# Shaping a minibinder against a bacterial DUF4351 protein

The target is a bacterial DUF4351 domain-containing protein, and the sequence used here may be just one domain of it. Its binding site is helical, with a tryptophan and several leucines bordered by acidic and basic patches.

Target sequence: MRYVTSVERIGYARGHQEGLAEGWRVEAVALVRKLLQRRVGMLPPVLDQRLEALSVDEFEALSEALLDFSALGDLEQWLAQP

The starting minibinder has 71 residues and meets the site with two helices: QKKKKKKKKKKKAASDDDEDEAIVLALLFFMRRFKALKAEAKKGGENDEVVDDIIRAQRKAFRAARNFLDN

Folding the sequences together gives this model.
Amino acid sequence: MRYVTSVERIGYARGHQEGLAEGWRVEAVALVRKLLQRRVGMLPPVLDQRLEALSVDEFEALSEALLDFSALGDLEQWLAQP
Amino acid sequence: QKKKKKKKKKKKAASDDDEDEAIVLALLFFMRRFKALKAEAKKGGENDEVVDDIIRAQRKAFRAARNFLDN
Repeated sequence: MRYVTSVERIGYARGHQEGLAEGWRVEAVALVRKLLQRRVGMLPPVLDQRLEALSVDEFEALSEALLDFSALGDLEQWLAQP
Repeated sequence: QKKKKKKKKKKKAASDDDEDEAIVLALLFFMRRFKALKAEAKKGGENDEVVDDIIRAQRKAFRAARNFLDN
């Protein structure tokens, strides 16, 4: 017989996961990802991972640039050249 | 002459580009404010409660914008 003690085991082990800044970043990344998907379609995992690593300054620049994207290649070129 | 050569969209789709532009503008304001708050916190003497409230409000706004785009 095998089963896990539910949500309590996972939730409490990570209940002190912080910080307001990390939550802010998670939501900002999710929003930028959504905007990109609307313009260029699904993102390959490699590019998605690159998005998660960008600094706030780089996210700012990307957010302005994405309004001009029309294809995935535009995102690829942007990420290859800062 | 202040005529910005903004891309002239010959077939402007209904509201999708306008929605994206409005959301990007809000996102840029929030990112710039977030950076300023971090720079002030580096110097010390920051009011933690006010900073925390601002960050929470921005998180909520990002989430609401994403949910709006999902619908």

All structures and binding effects described here are computed, and none has been measured. Each design adds substitutions to the working design, meaning the best one so far.

## Around the target's tryptophan

M31N with K35Y gives a large predicted loss. In the starting binder, Met31 lies against target Trp24, Phe59 and Glu60, while Lys35 touches Val56 and forms salt bridges with Asp57 and Glu60. The variant cannot be placed reliably, so its contacts are unknown. A polar amide in a greasy spot and the missing positive charge are both plausible causes.

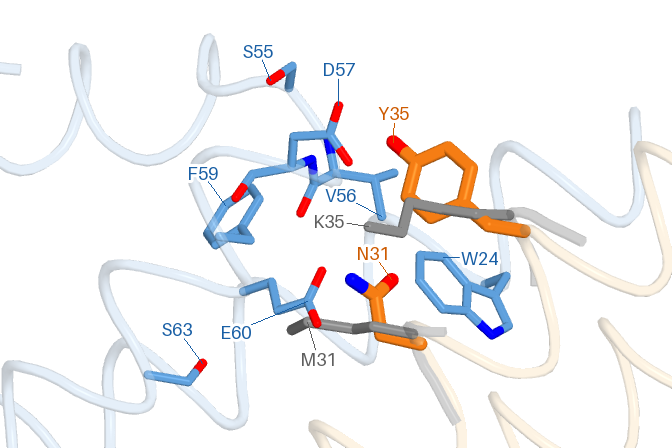
M31N and K35Y are drawn on the starting pose near target Trp24, Asp57 and Glu60, with old side chains gray, new ones orange and target residues blue. Throughout, dashed lines are the polar contacts of just the one model drawn; only those that persist from model to model count as bonds in the text.

With D20E, Q58H and F62M, the modelled interaction gets weaker. Binder Glu20 keeps the salt bridges to target Arg38 and Arg39, although neighbouring Asp17 loses its own. Met62 covers the same target residues as the phenylalanine. His58 rests against target Trp24 without the hydrogen bond that Gln58 makes, which may contribute to the loss.

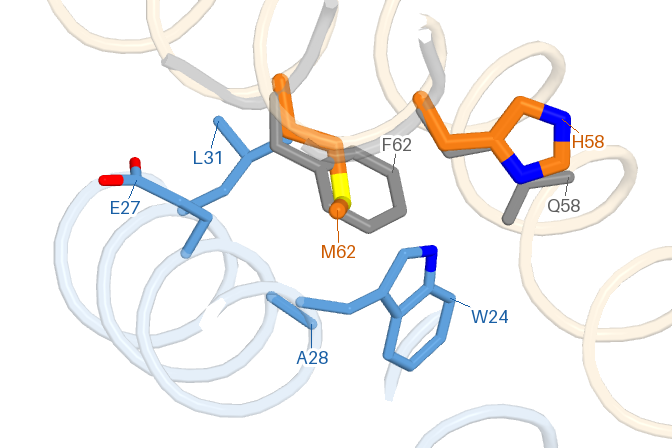
F62M and Q58H appear beside target Trp24, Glu27, Ala28 and Leu31.

M31I plus R59K is expected to help. Binder Ile31 keeps a hydrophobic side chain against target Trp24 and Glu60, though it misses Phe59 here. Lys59 stays on target Gly23 and Trp24 but gives up Glu27. These contacts do not readily explain the gain. Both substitutions enter the working design.

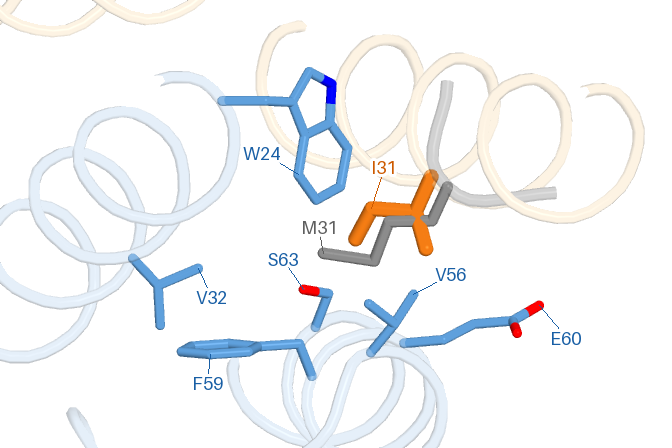
M31I is shown among target Trp24, Phe59 and Glu60.

Combining F34H, R56S and K59Y is far inferior by the score. Binder His34 still meets target Trp24, but with a more polar ring, and the short Ser56 hardly reaches Leu20, which the arginine lies against. Tyr59 adds contact with target Glu27. Poorer hydrophobic coverage could be responsible, but no substitution is isolated.

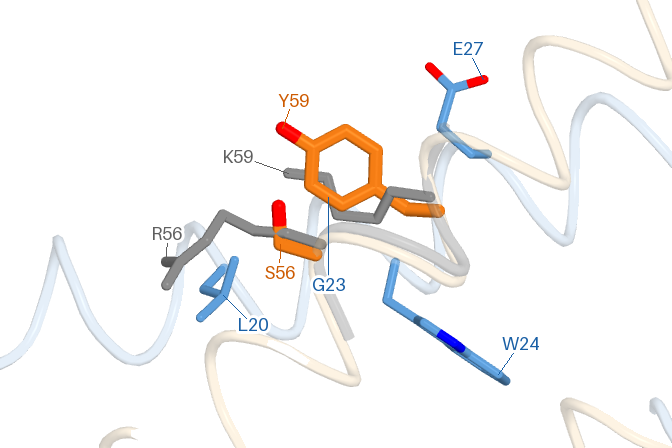
K59Y and R56S are shown with target Leu20, Gly23, Trp24 and Glu27.

Q1S, D17E, N47S and K59R together leave the prediction about level. Binder positions 1 and 47 are loop residues with no lasting target contact. Arg59 regains target Glu27, while Glu17 drops the salt bridge to Arg39. Either these effects are small or they cancel, and the working design stands.

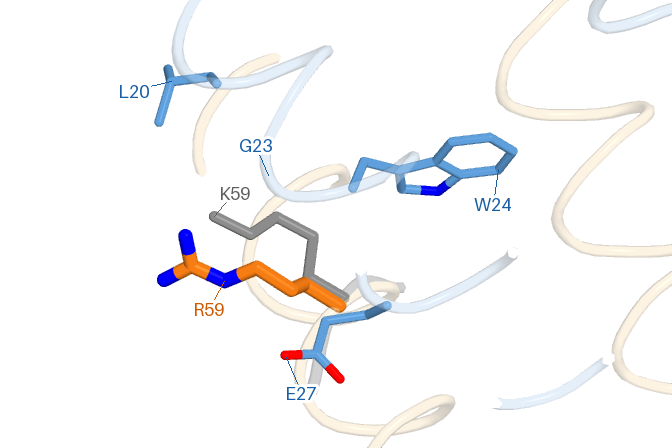
K59R appears alongside target Gly23, Trp24 and Glu27.

## The central leucine patch

I23V, A41S and F62M bring a predicted gain and are carried forward. The smaller binder Val23 still touches target Leu31 and Leu35, Met62 retains Trp24, Glu27, Ala28 and Leu31, and Ser41 has no consistent partner in this model. Nearby, binder Val24 picks up target Leu35, Leu27 picks up Leu31, and Lys59 reaches Glu27. Slimmer or more flexible side chains may let the helices settle closer. Since F62M also appears in an earlier losing design, it is no guarantee of improvement.

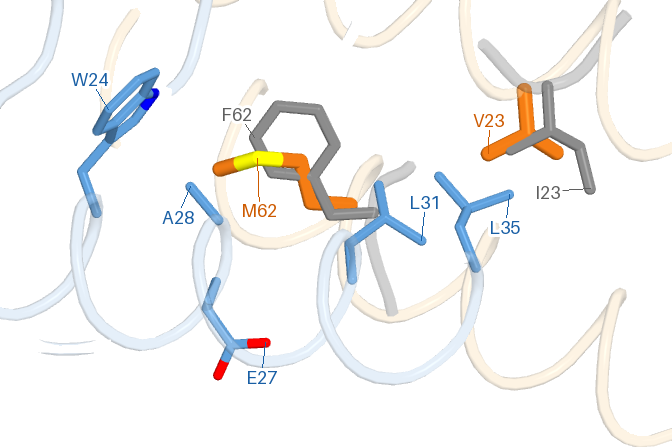
F62M and I23V are shown with target Trp24, Leu31 and Leu35.

The design with E21F, V24W and F34V is expected to be a much weaker binder. Beforehand, binder Glu21 touches target Leu67, Val24 nestles among Leu35, Leu66 and Leu67, and Phe34 covers Ala21 and Trp24. No dependable bound arrangement emerges afterwards. Tryptophan probably crowds the valine's space, while shrinking position 34 may uncover the target's own tryptophan.

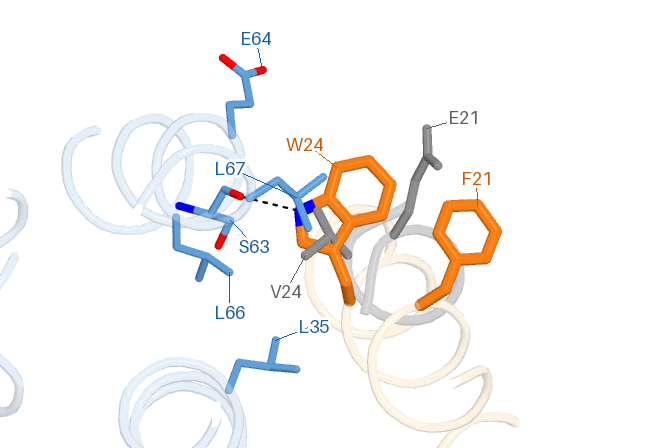
V24W and E21F appear near target Leu35, Leu66 and Leu67.

A large predicted loss follows from D17E, L27F, R32A and Q58N. Binder Phe27 extends beyond target Leu31 to Ala28, Val32, Phe59 and Ser63, yet binder Val24, Leu28 and Ala65 each lose some packing, as though the ring props the interface open. Ala32 forfeits the salt bridges to target Glu60 and Glu64, Asn58 loses the hydrogen bond to Trp24, and Glu17 only grazes Arg39. One residue touching more of the target does not ensure a better design.

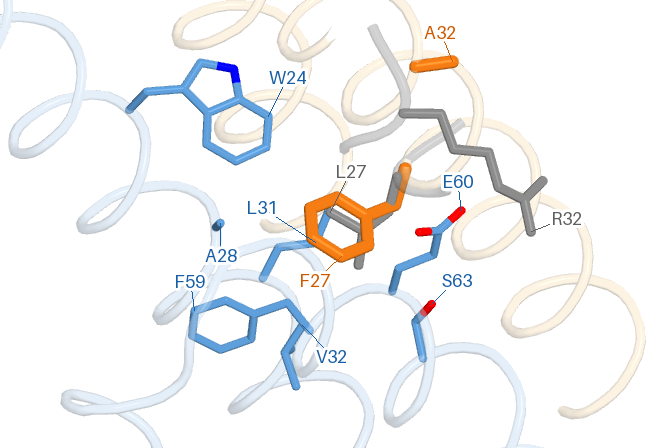
L27F and R32A are drawn with target Leu31, Val32, Phe59 and Glu60.

## The two ends of the site

D48P with I55V makes no appreciable difference to the modelled interaction. Binder Val55 reaches target Leu20 and Trp24 just as isoleucine does, and Pro48 sacrifices only a marginal contact with Gln17. The pair is not adopted.

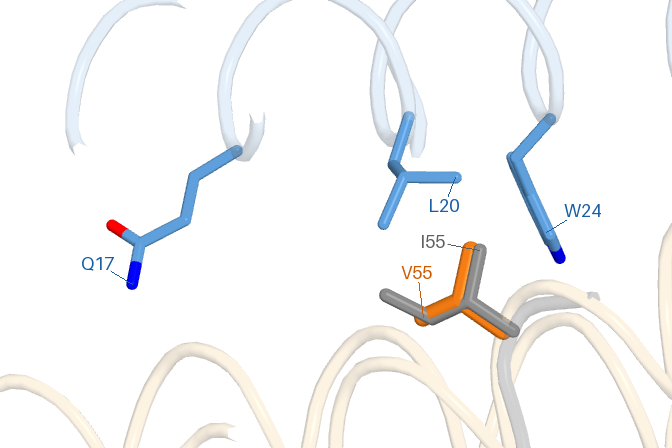
I55V is shown beside target Gln17, Leu20 and Trp24.

D20E, F34H and D52E are expected to hurt. Binder Glu20 still pairs with target Arg38 and Arg39 but leaves Leu35, and binder Asp17 and Glu19 lose their salt bridges. His34 keeps target Trp24 but loses Ala21, while Glu52 stays on Leu20. D20E and F34H each recur from a losing design, suggesting that the longer acid unsettles its neighbours or that histidine covers this surface poorly.

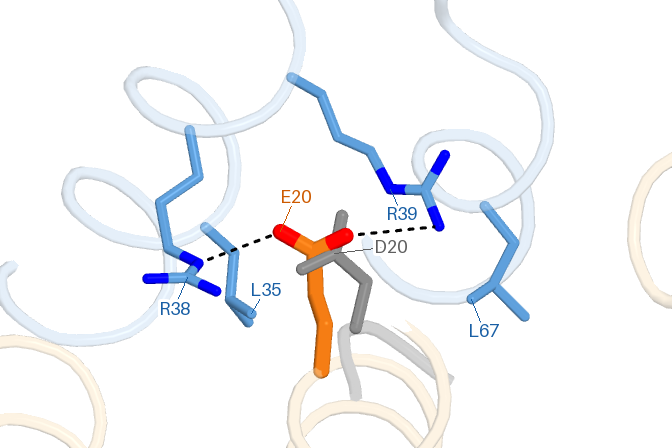
D20E appears with target Leu35, Arg38 and Arg39.

With F30I, K38M, D48P and D52E, the modelled interaction gets stronger, and this becomes the working design. Binder Ile30 sits against target Trp24, which Phe30 only skims, and Gln58 now packs against that ring too. Met38 brushes target Gln17, Pro48 has no regular contact, and Glu52 remains on Leu20. Better enclosure of the tryptophan is a reasonable explanation, though the credit belongs to the set.

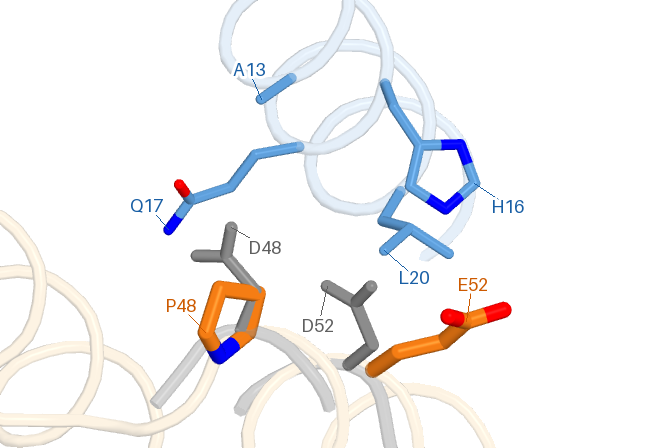
D52E and D48P are shown near target His16, Gln17 and Leu20.

K6Q, D16P, D17E and N67A come out roughly even by the score and are set aside. Binder Pro16 exchanges a salt bridge to target Arg38 for a backbone hydrogen bond, and Glu17 again lets go of Arg39. Positions 6 and 67 stay clear of the target. These outer salt bridges seem dispensable, perhaps because water competes for exposed charges.

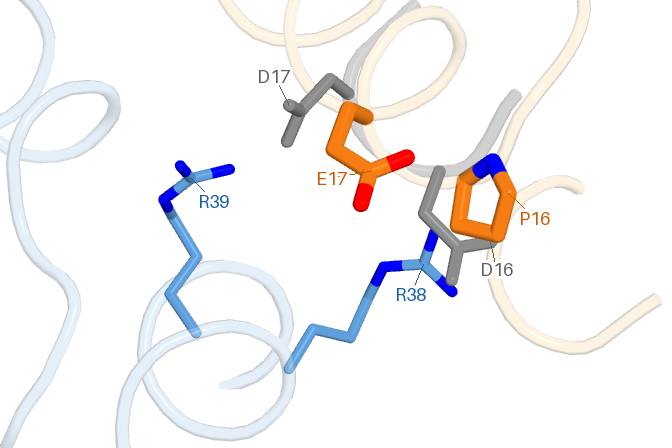
D16P and D17E appear beside target Arg38 and Arg39.

D16K, D17T, V24F and R32A are expected to hurt badly, and the model finds no trustworthy placement. In the working design, Asp16 and Asp17 pair with target Arg38 and Arg39, Val24 fits among the leucines, and Arg32 bridges Glu60 and Glu64. Lys16 may be repelled by the arginines. An aromatic at 24 and alanine at 32 also echo earlier large losses, but their effects cannot be separated.

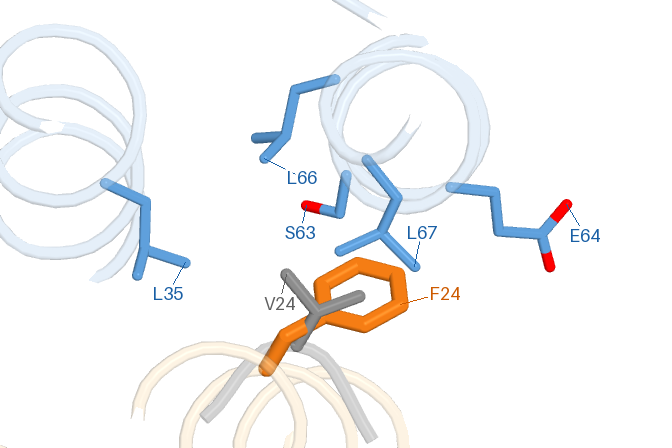
V24F is drawn among target Leu35, Leu66 and Leu67.

## The rim and the surface beyond it

E49D with I55V leaves predicted binding essentially unchanged. Neither acid at binder position 49 engages the target consistently, and Val55 preserves the packing on target Leu20 and Trp24.

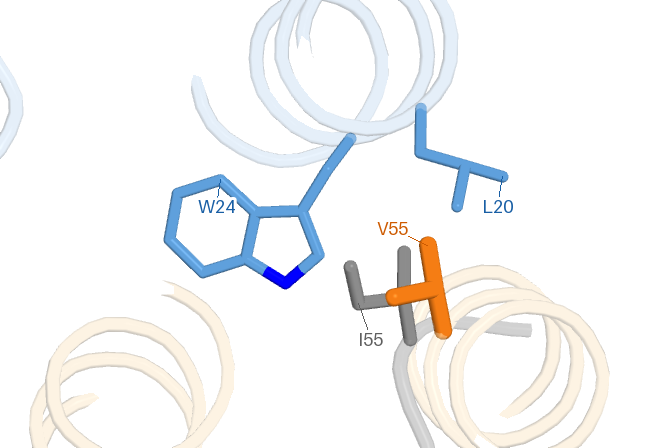
I55V is shown with target Leu20 and Trp24.

Pairing K8L with I55V yields neither a predicted gain nor a loss. Binder position 8 lies outside the interface, and Val55 again keeps the same partners. Isoleucine's extra carbon appears to matter little, though the working design retains it.

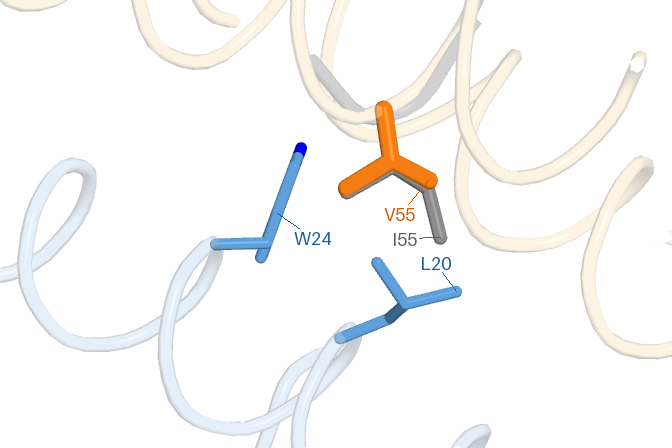
Target Leu20 and Trp24 are drawn next to I55V.

K7L plus K42S is about equal by the score and is not kept. Both positions lie in the binder's first helix and lack a stable target contact before or after substitution.

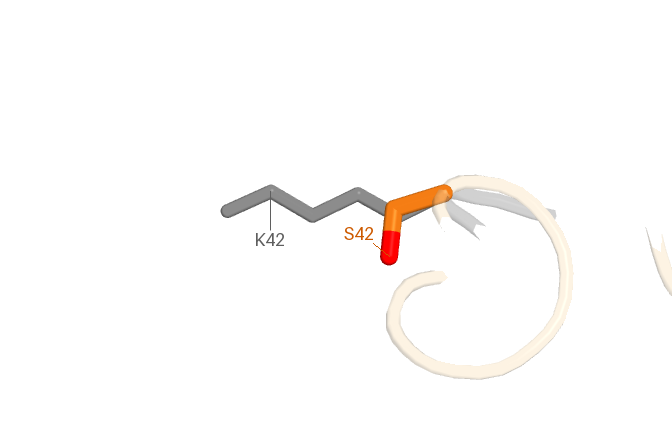
K42S is shown with no target residue close enough to draw.

## The whole interface

The best design carries I23V, F30I, M31I, K38M, A41S, D48P, D52E, R59K and F62M. It is expected to be a far stronger binder than the start. Its interface is confidently modelled, and here binder Ser41 hydrogen-bonds to target Gln17 and Ile31 reaches Phe59.

Final sequence: QKKKKKKKKKKKAASDDDEDEAVVLALLFIIRRFKALMAESKKGGENPEVVEDIIRAQKKAMRAARNFLDN

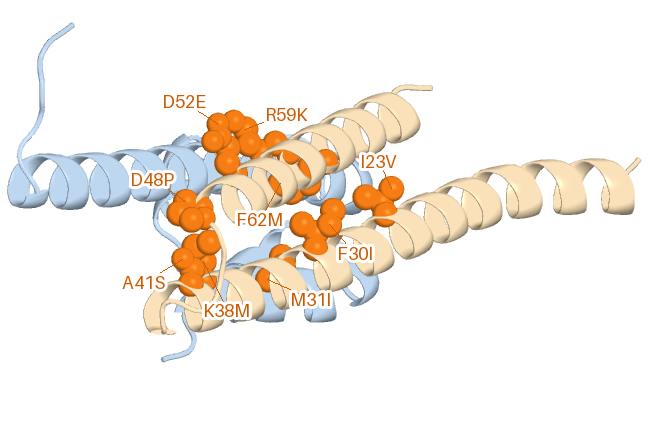
The whole final complex has the target in pale blue, the binder in pale orange and the side chains that differ from the start as orange spheres.

Because substitutions come in groups, preferences at single positions are inferences. The predictions favor surrounding target Trp24 with hydrophobic binder residues (Ile30, Ile31, Phe34, Met62, and isoleucine or valine at 55), plus a hydrogen bond from Gln58. Against the target's leucines, they favor modest aliphatic side chains: Val23, Val24 and Leu27.

Around that core, they favor complementary charges, with binder Arg32 and Lys35 facing the acidic patch around target Glu60, Asp20 facing Arg38 and Arg39, and Arg63 and Arg66 facing Glu27. Binder positions 16 and 17 tolerate some change. The choices to avoid, on these predictions, are aromatics at 24 or 27, polar residues at 31 or 34, a longer acid at 20, replacing Gln58, and removing the positive charge at 32 or 35.